The binder covers a mostly helical patch on a Toll/interleukin-1 receptor domain-containing protein from unclassified Leptolyngbyaceae. One target helix presents charged side chains followed by small alanines, and another adds a largely nonpolar surface. All structures and binding effects described here were computed, not measured.

Target sequence: MPPTLPQQIRLFISYRSQDPDLSLAQRFYEALEAAGYESFMAGESIRLGENWAQRVDEELERADYFLLLLSPKSAASEMVTEEVRRAKELRDRHPNHKPVILPIRVNFPWDSPLNYDLRGYLNRIQQREWKTEADTPKILQEILTLLAAGSPSPPTPPEADEADPPPPPYPLIL

Starting 66-residue minibinder: QQQLSEEERARAEEEERERERNRFRRAKEAMRANAGPGMSRIEYALEFLKELDKAEREEERERRRQ

The predicted pose of the binder on its target:
């Protein structure tokens, strides 16, 4: 019997709805579901006439994590790029900085450049590389470890952090 | 000729997705039968992937016998 889902941990999985990206997205989806987490599989399956932007916004607002399968084909996809843009905007304005963006390079070598928009959206965000199915359990374990750390039940002691404001912001190089 | 190759590829992809759905089903059934009560979420997910790989190997053996 799978463990009980922690309240409110949800993932948005962004991928191009064609193999091999589709099969990998499905593997992540099924393994996360087996662990008791809820996720939404985005993709090109949005029906004709559906308001894609509204659906994406609704699912992203519910999401705690944004799992991005970034392949050469998904990086060229207008829908995937727009999903990343919206996830970044939501994260940047959200007081808890969610969704947390988790990019996975799928058959997409580090020396292959991202387009200008994606470089900006994914700036300073750690990525992982997937080359074979042997990488799936390694990456899944990292994801699950992040999810477990992101929802600890015990409260941390109230911090002097409230009394210790961060340094003033200064212009960032983005 | 090129069009026929695309149709053949599309059909093969759908057949593979159906086999994949069957592998997921088998892995889920195996987890219900085999998972111990105290298994963590991480352990459950990783064991599910192992059961999935096992189902893939069994399917391949079955196809080679047929």
């Amino acid at each position: 019997m799978p463990p009980t889902l922690p309240q409110q941990i949800r993932l948005f999985i962004s991928y191009r709805s064609q193999d091999p990206d589709l099969s990998l997205a499905q593997r992540f989806y099924e393994a996360l579901e087996a662990a008791g987490y809820e996720s939404f599989m985005a993709g090109e399956s949005i029906r004709l006439g559906e308001n894609w932007a509204q659906r994406v916004d609704e699912e992203l607002e519910r999401a705690d994590y944004f799992l991005l399968l970034l392949s050469p084909k998904s990086a060229a996809s207008e829908m995937v790029t727009e999903e990343v843009r919206r996830a970044k905007e939501l994260r940047d304005r959200h007081p808890n900085h969610k969704p947390v963006i988790l990019p996975i390079r799928v058959n997409f070598p580090w020396d292959s450049p991202l387009n200008y928009d994606l470089r900006g959206y994914l700036n300073r965000i750690q990525q992982r590389e997937w080359k074979t199915e042997a990488d799936t359990p390694k990456i899944l374990q990292e994801i699950l470890t992040l999810l477990a750390a992101g929802s600890p039940s015990p409260p941390t002691p109230p911090e002097a952090d409230e009394a210790d404001p961060p340094p003033p912001p200064y212009p960032l190089i983005l | 000729q090129q069009q026929l190759s695309e149709e053949e590829r599309a059909r093969a992809e759908e057949e593979e997705r159906e086999r994949e759905r069957n592998r997921f089903r088998r892995a889920k059934e195996a987890m219900r039968a085999n998972a111990g009560p105290g298994m963590s979420r991480i352990e459950y997910a990783l064991e599910f992937l192992k059961e999935l790989d096992k189902a893939e190997r069994e399917e391949e053996r079955e196809r080679r016998r047929q």

Initially, the binder's first helix laid F24 against target Q26, R27 and E30, and paired K28 with target E30. Its second helix ran from R41, beside target A35, to E56, which formed a salt bridge with target R27. Each variant was compared with the parent sequence, meaning the best design up to that point.

## R17→K and R41→Q

This variant was predicted to bind worse than the parent sequence. Binder position 17 made no steady contact either way. R41 had rested against target L5, A35 and Y37; glutamine traded L5 for P155 and hydrogen-bonded to Y37 and the A35 backbone. However, the binder shifted and its K28 lost the bridge to target E30, which may have outweighed the new bonds.

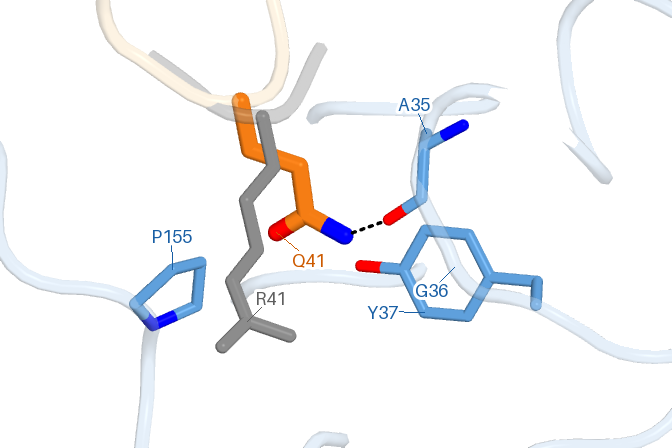
R41→Q near target A35, Y37 and P155, with the parent overlaid on the new pose (old side chain gray, new orange, target blue). The close-ups each come from a single predicted structure, whose polar contacts are dashed; the text follows the consensus of the predictions, so the two can differ.

## R41→Y and F48→R

In predicted binding, the parent sequence held a large advantage over this pair. Binder F48 had covered target E30, A31 and A34, and the variant could not be placed reliably. Arginine probably suits those alanines poorly, though the tyrosine may also have contributed.

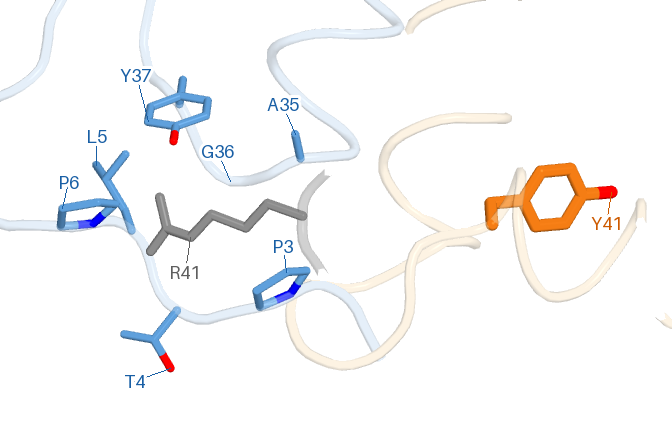
R41→Y, overlaid on the parent pose, near target L5, A35 and Y37.

## R17→L and E20→L

These leucines were flagged for a possible large loss of affinity. Binder R17 had no steady contact and E20 only grazed target S23, so the contacts do not explain why no dependable binding mode emerged.

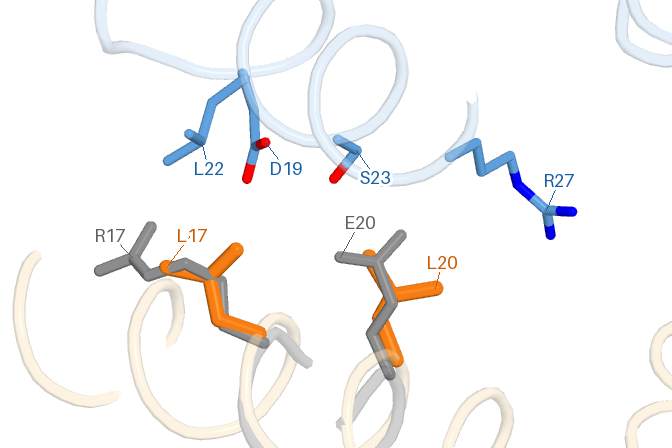
R17→L and E20→L, overlaid on the parent pose, near target D19, L22, S23 and R27.

## E20→K and R41→L

Modelling indicated impaired binding for this pair. Binder K20 reached target Q26, while L41 kept only target A35 among arginine's partners. The binder moved, separating its K28 from target E30 and bringing its R23 near target R27, both plausibly electrostatic costs.

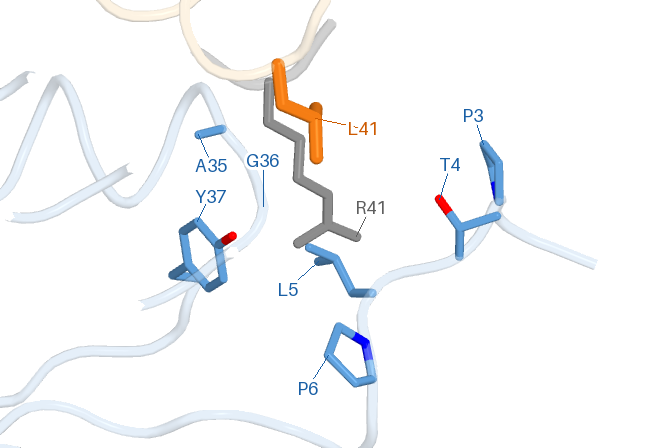
R41→L beside target L5, A35 and Y37.

## R41→Y and E56→A

These substitutions were expected to weaken the complex greatly, and its geometry was uncertain. Alanine cannot maintain the salt bridge from binder E56 to target R27, but that loss could not be separated from the effect of tyrosine.

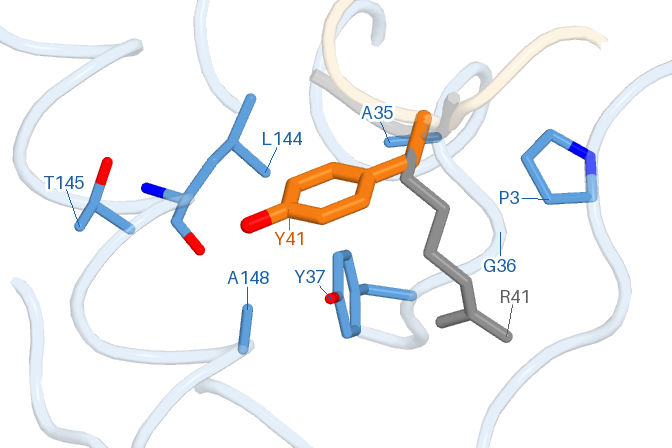
R41→Y, overlaid on the parent pose, near target A35, Y37 and L144.

## R41→W and Y44→W

The double tryptophan variant performed far worse than the parent sequence in the predictions, with no trustworthy placement. Binder R41 and Y44 had lain against target A35 and A34, respectively. Two bulky rings may be hard to accommodate at this end of the target helix.

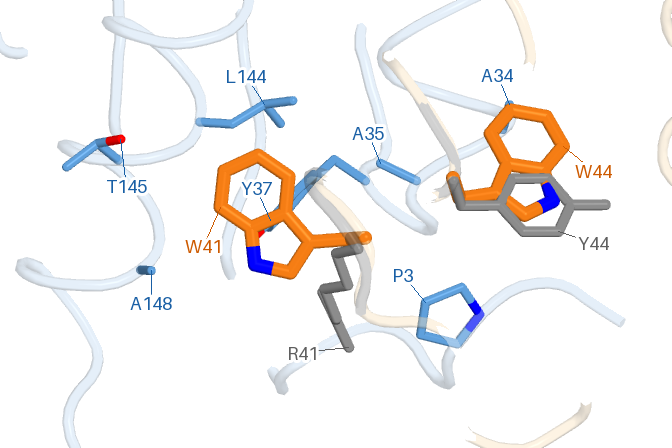
R41→W and Y44→W, overlaid on the parent pose, near target A34, A35 and Y37.

## E20→T and F48→H

The computed comparison favored the parent sequence over this pair. Binder position 20 remained marginal, brushing target Q26 instead of S23. Histidine at 48 retained target E30 and A34 but lost A31, suggesting that a smaller, more polar ring covers the alanines less well.

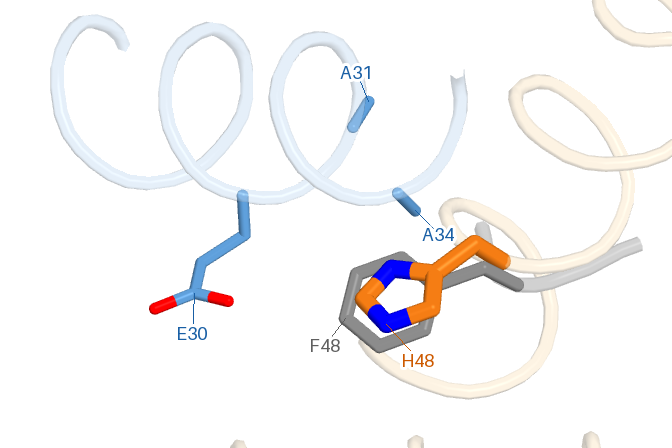
F48→H beside target E30, A31 and A34.

## K28→W and Y44→W

This pair raised the prospect of a large affinity loss, and the binder's position was unresolved. Tryptophan removed the charge that paired binder K28 with target E30, while enlarging Y44 may have crowded target A34.

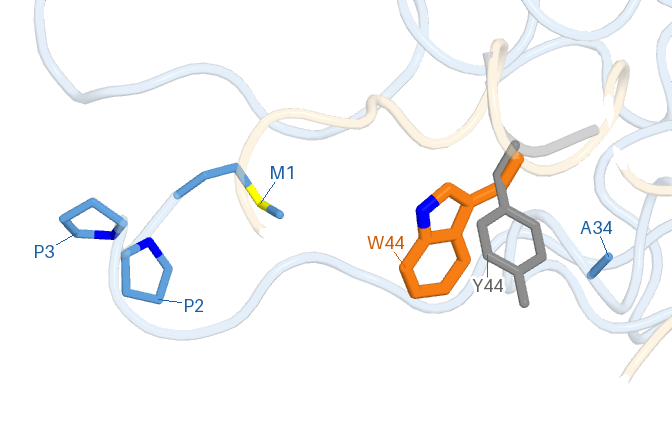
Y44→W near target M1, P2, P3 and A34.

## E20→F and I42→V

The calculations returned severely impaired binding for this variant. Binder position 20, formerly skimming target S23, now met target Y29, E30 and the tail prolines P165, P167 and P168. V42 kept target L144 and exchanged T145 for Q141. The pose shifted, pulling binder K28 from target E30 and binder F48 from target A31, so the new contacts apparently came at the main site's expense.

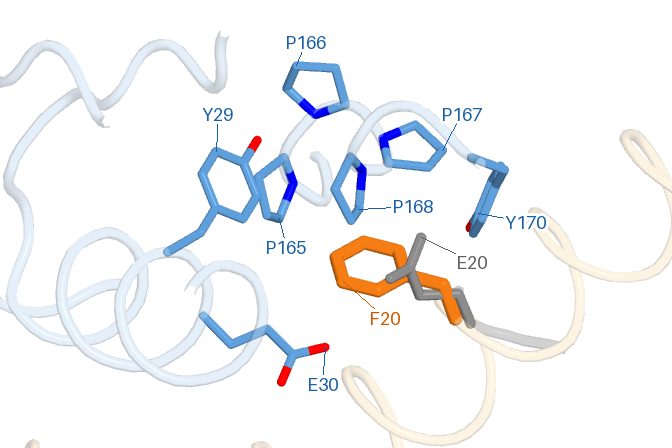
E20→F near target Y29, E30 and P165 to P168, with the parent overlaid on the new pose.

## E7→S and R41→P

Together, these substitutions were expected to strengthen the complex, and both entered the parent sequence. Binder position 7 had no steady contact before or after. P41 kept target A35 but gave up L5 and Y37, so added contact does not explain the gain. Proline may stabilize the beginning of the binder's second helix, although neither substitution was tested alone.

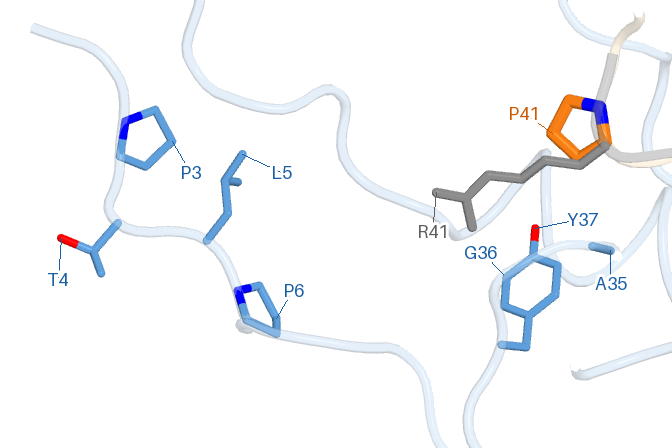
R41→P beside target L5, A35 and Y37.

## F48→Q and L52→S

This variant was predicted to perform far worse than the new parent sequence and had no reliable arrangement. Binder F48 had covered target E30, A31 and A34, and L52 had leaned on target R27. Smaller, polar replacements probably sacrificed that nonpolar packing.

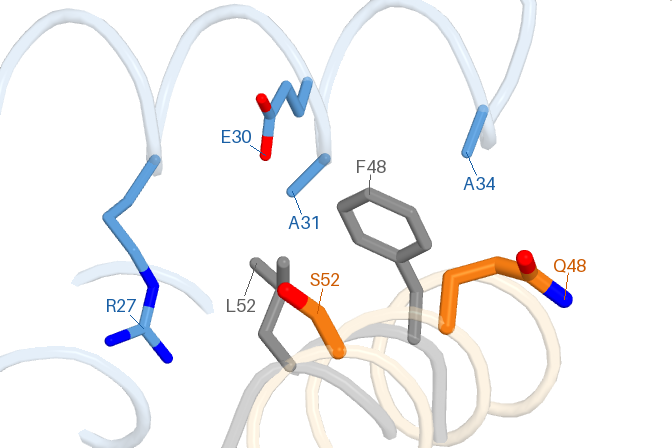
F48→Q and L52→S near target R27, E30, A31 and A34.

## E16→A and F24→L

Against this pair, the modelled advantage went to the parent sequence. Binder position 16 had no lasting contact in either form. L24 kept target E30 but lost phenylalanine's reach to Q26 and R27, and a hydrogen bond from binder E20 to target S23, present in the parent, disappeared. Either loss might have mattered.

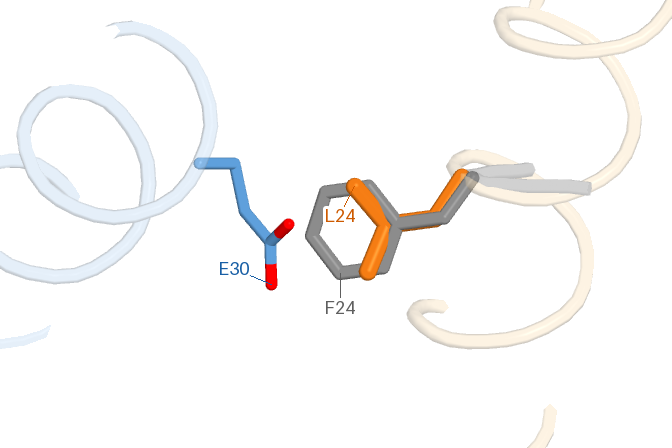
F24→L beside target E30, with the parent overlaid on the new pose.

## F48→W and E56→K

The prediction for this pair signalled a steep drop in affinity, without a credible pose. Lysine put a positive charge where binder E56 had paired with target R27, inviting repulsion. Tryptophan may also have been too large for the space over target A31 and A34.

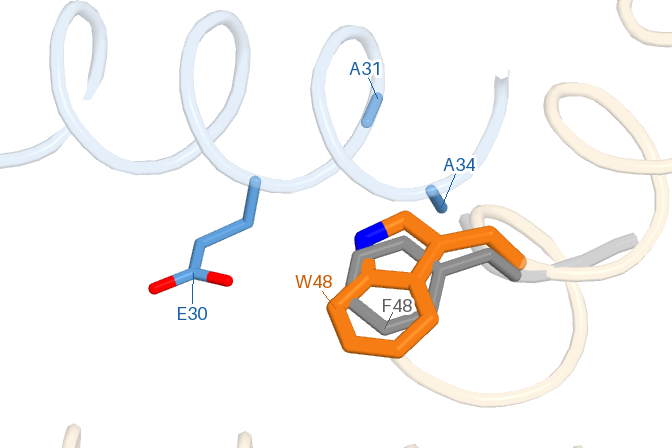
F48→W, overlaid on the parent pose, beside target E30, A31 and A34.

## L46→M and F48→Y

Computed binding was greatly impaired with these substitutions. Binder M46 kept target P137 and traded Q141 for L140. Y48 retained target A34 but lost E30 and A31, perhaps because its hydroxyl fit poorly there. Binder E20 and L49 also lost target S23 and T136, respectively.

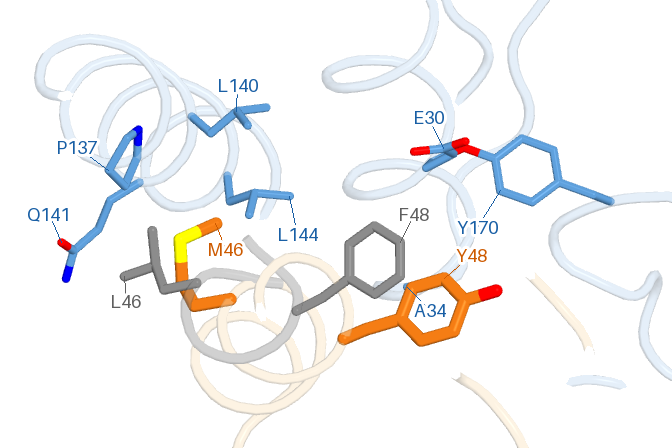
L46→M and F48→Y near target E30, A34, P137 and L140.

## F48→E and L49→V

A much weaker complex was expected from this pair, and no placement was convincing. Binder L49 had spanned both target helices, touching R27, A31, T136, P137 and L140. Valine has less reach, and glutamate at 48 would probably be repelled by target E30.

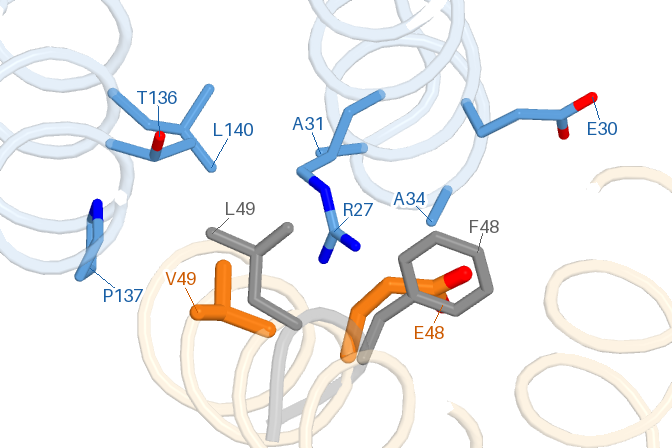
F48→E and L49→V, overlaid on the parent pose, near target E30, A31, P137 and L140.

## F24→L and E43→D

This variant was predicted to bind better than the parent sequence, and both substitutions were carried forward. Binder L24 kept target R27 and E30 but lost Q26, while position 43 made no steady contact either way. Target R27 gained a salt bridge with binder E20, lost one with binder D53, and came near the like-charged binder R23. Binder F48 lost target A34.

These mixed changes do not clearly explain the gain. Because F24→L had fared worse alongside E16→A, the accompanying substitution seems to matter even without touching the target.

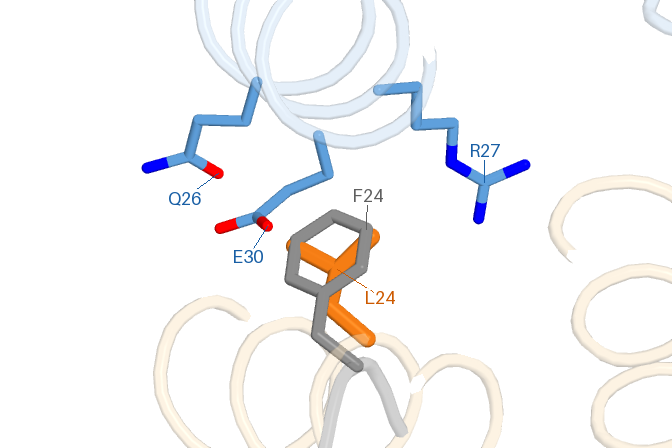
F24→L beside target Q26, R27 and E30.

## E20→L and I42→V

The updated parent sequence came out ahead of this pair in predicted binding. Binder V42 preserved contact with target L144. L20 abandoned glutamate's bonds to target S23 and R27 and met P168 and Y170 in the target's tail. As with E20→F, the pose shifted and binder K28 lost its pairing, here with target E30 and E33. A hydrophobic residue at 20 may draw the first helix toward the tail, though both variants also carried I42→V.

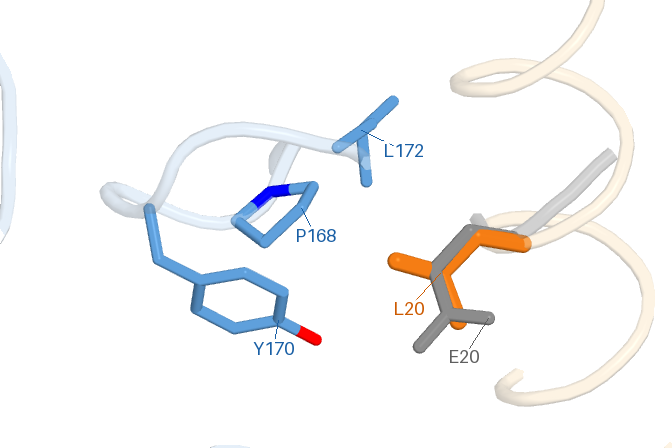
E20→L near target P168, Y170 and L172, with the parent overlaid on the new pose.

## F48→N and E56→Q

These amides were flagged for a possible major affinity loss, with the binding geometry left undetermined. They removed the binder's ring over target E30 and A31 and its negative charge opposite target R27, plausibly loosening the second helix at both places.

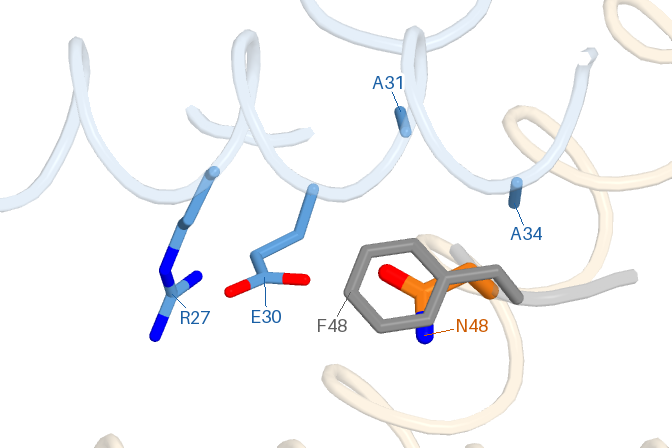
F48→N, overlaid on the parent pose, near target R27, E30, A31 and A34.

## The resulting design and the target's preferences

The best design carried E7→S, F24→L, R41→P and E43→D. It was predicted to bind far better than the start, with a confidently modelled interface.

Final sequence: QQQLSESERARAEEEERERERNRLRRAKEAMRANAGPGMSPIDYALEFLKELDKAEREEERERRRQ

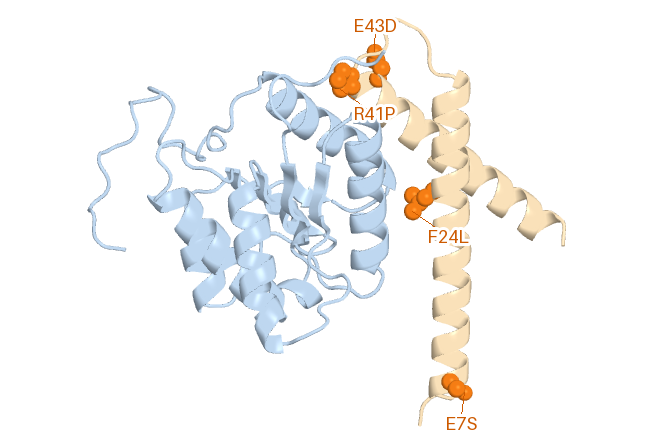
The final complex, with the target pale blue, the binder pale orange and the substituted side chains as orange spheres.

The predictions favor a nonpolar face on the binder's second helix: A45 and F48 over target A31, L49 between both target helices, I42 on target L144, L46 on target P137, and L52 along target R27. Phenylalanine appears best at 48, since every replacement fared worse, although each came with a second substitution.

Around this core, they favor complementary charges, with binder E20 and E56 facing target R27 and binder K28 facing target E30 and E33. Proline suited position 41 beside target A35, while leucine at 24 depended on context. They disfavor variants that remove those charges, put large aromatics at 41 or tryptophan at 44, or trade the main site's salt bridges for contacts with the target's proline-rich tail.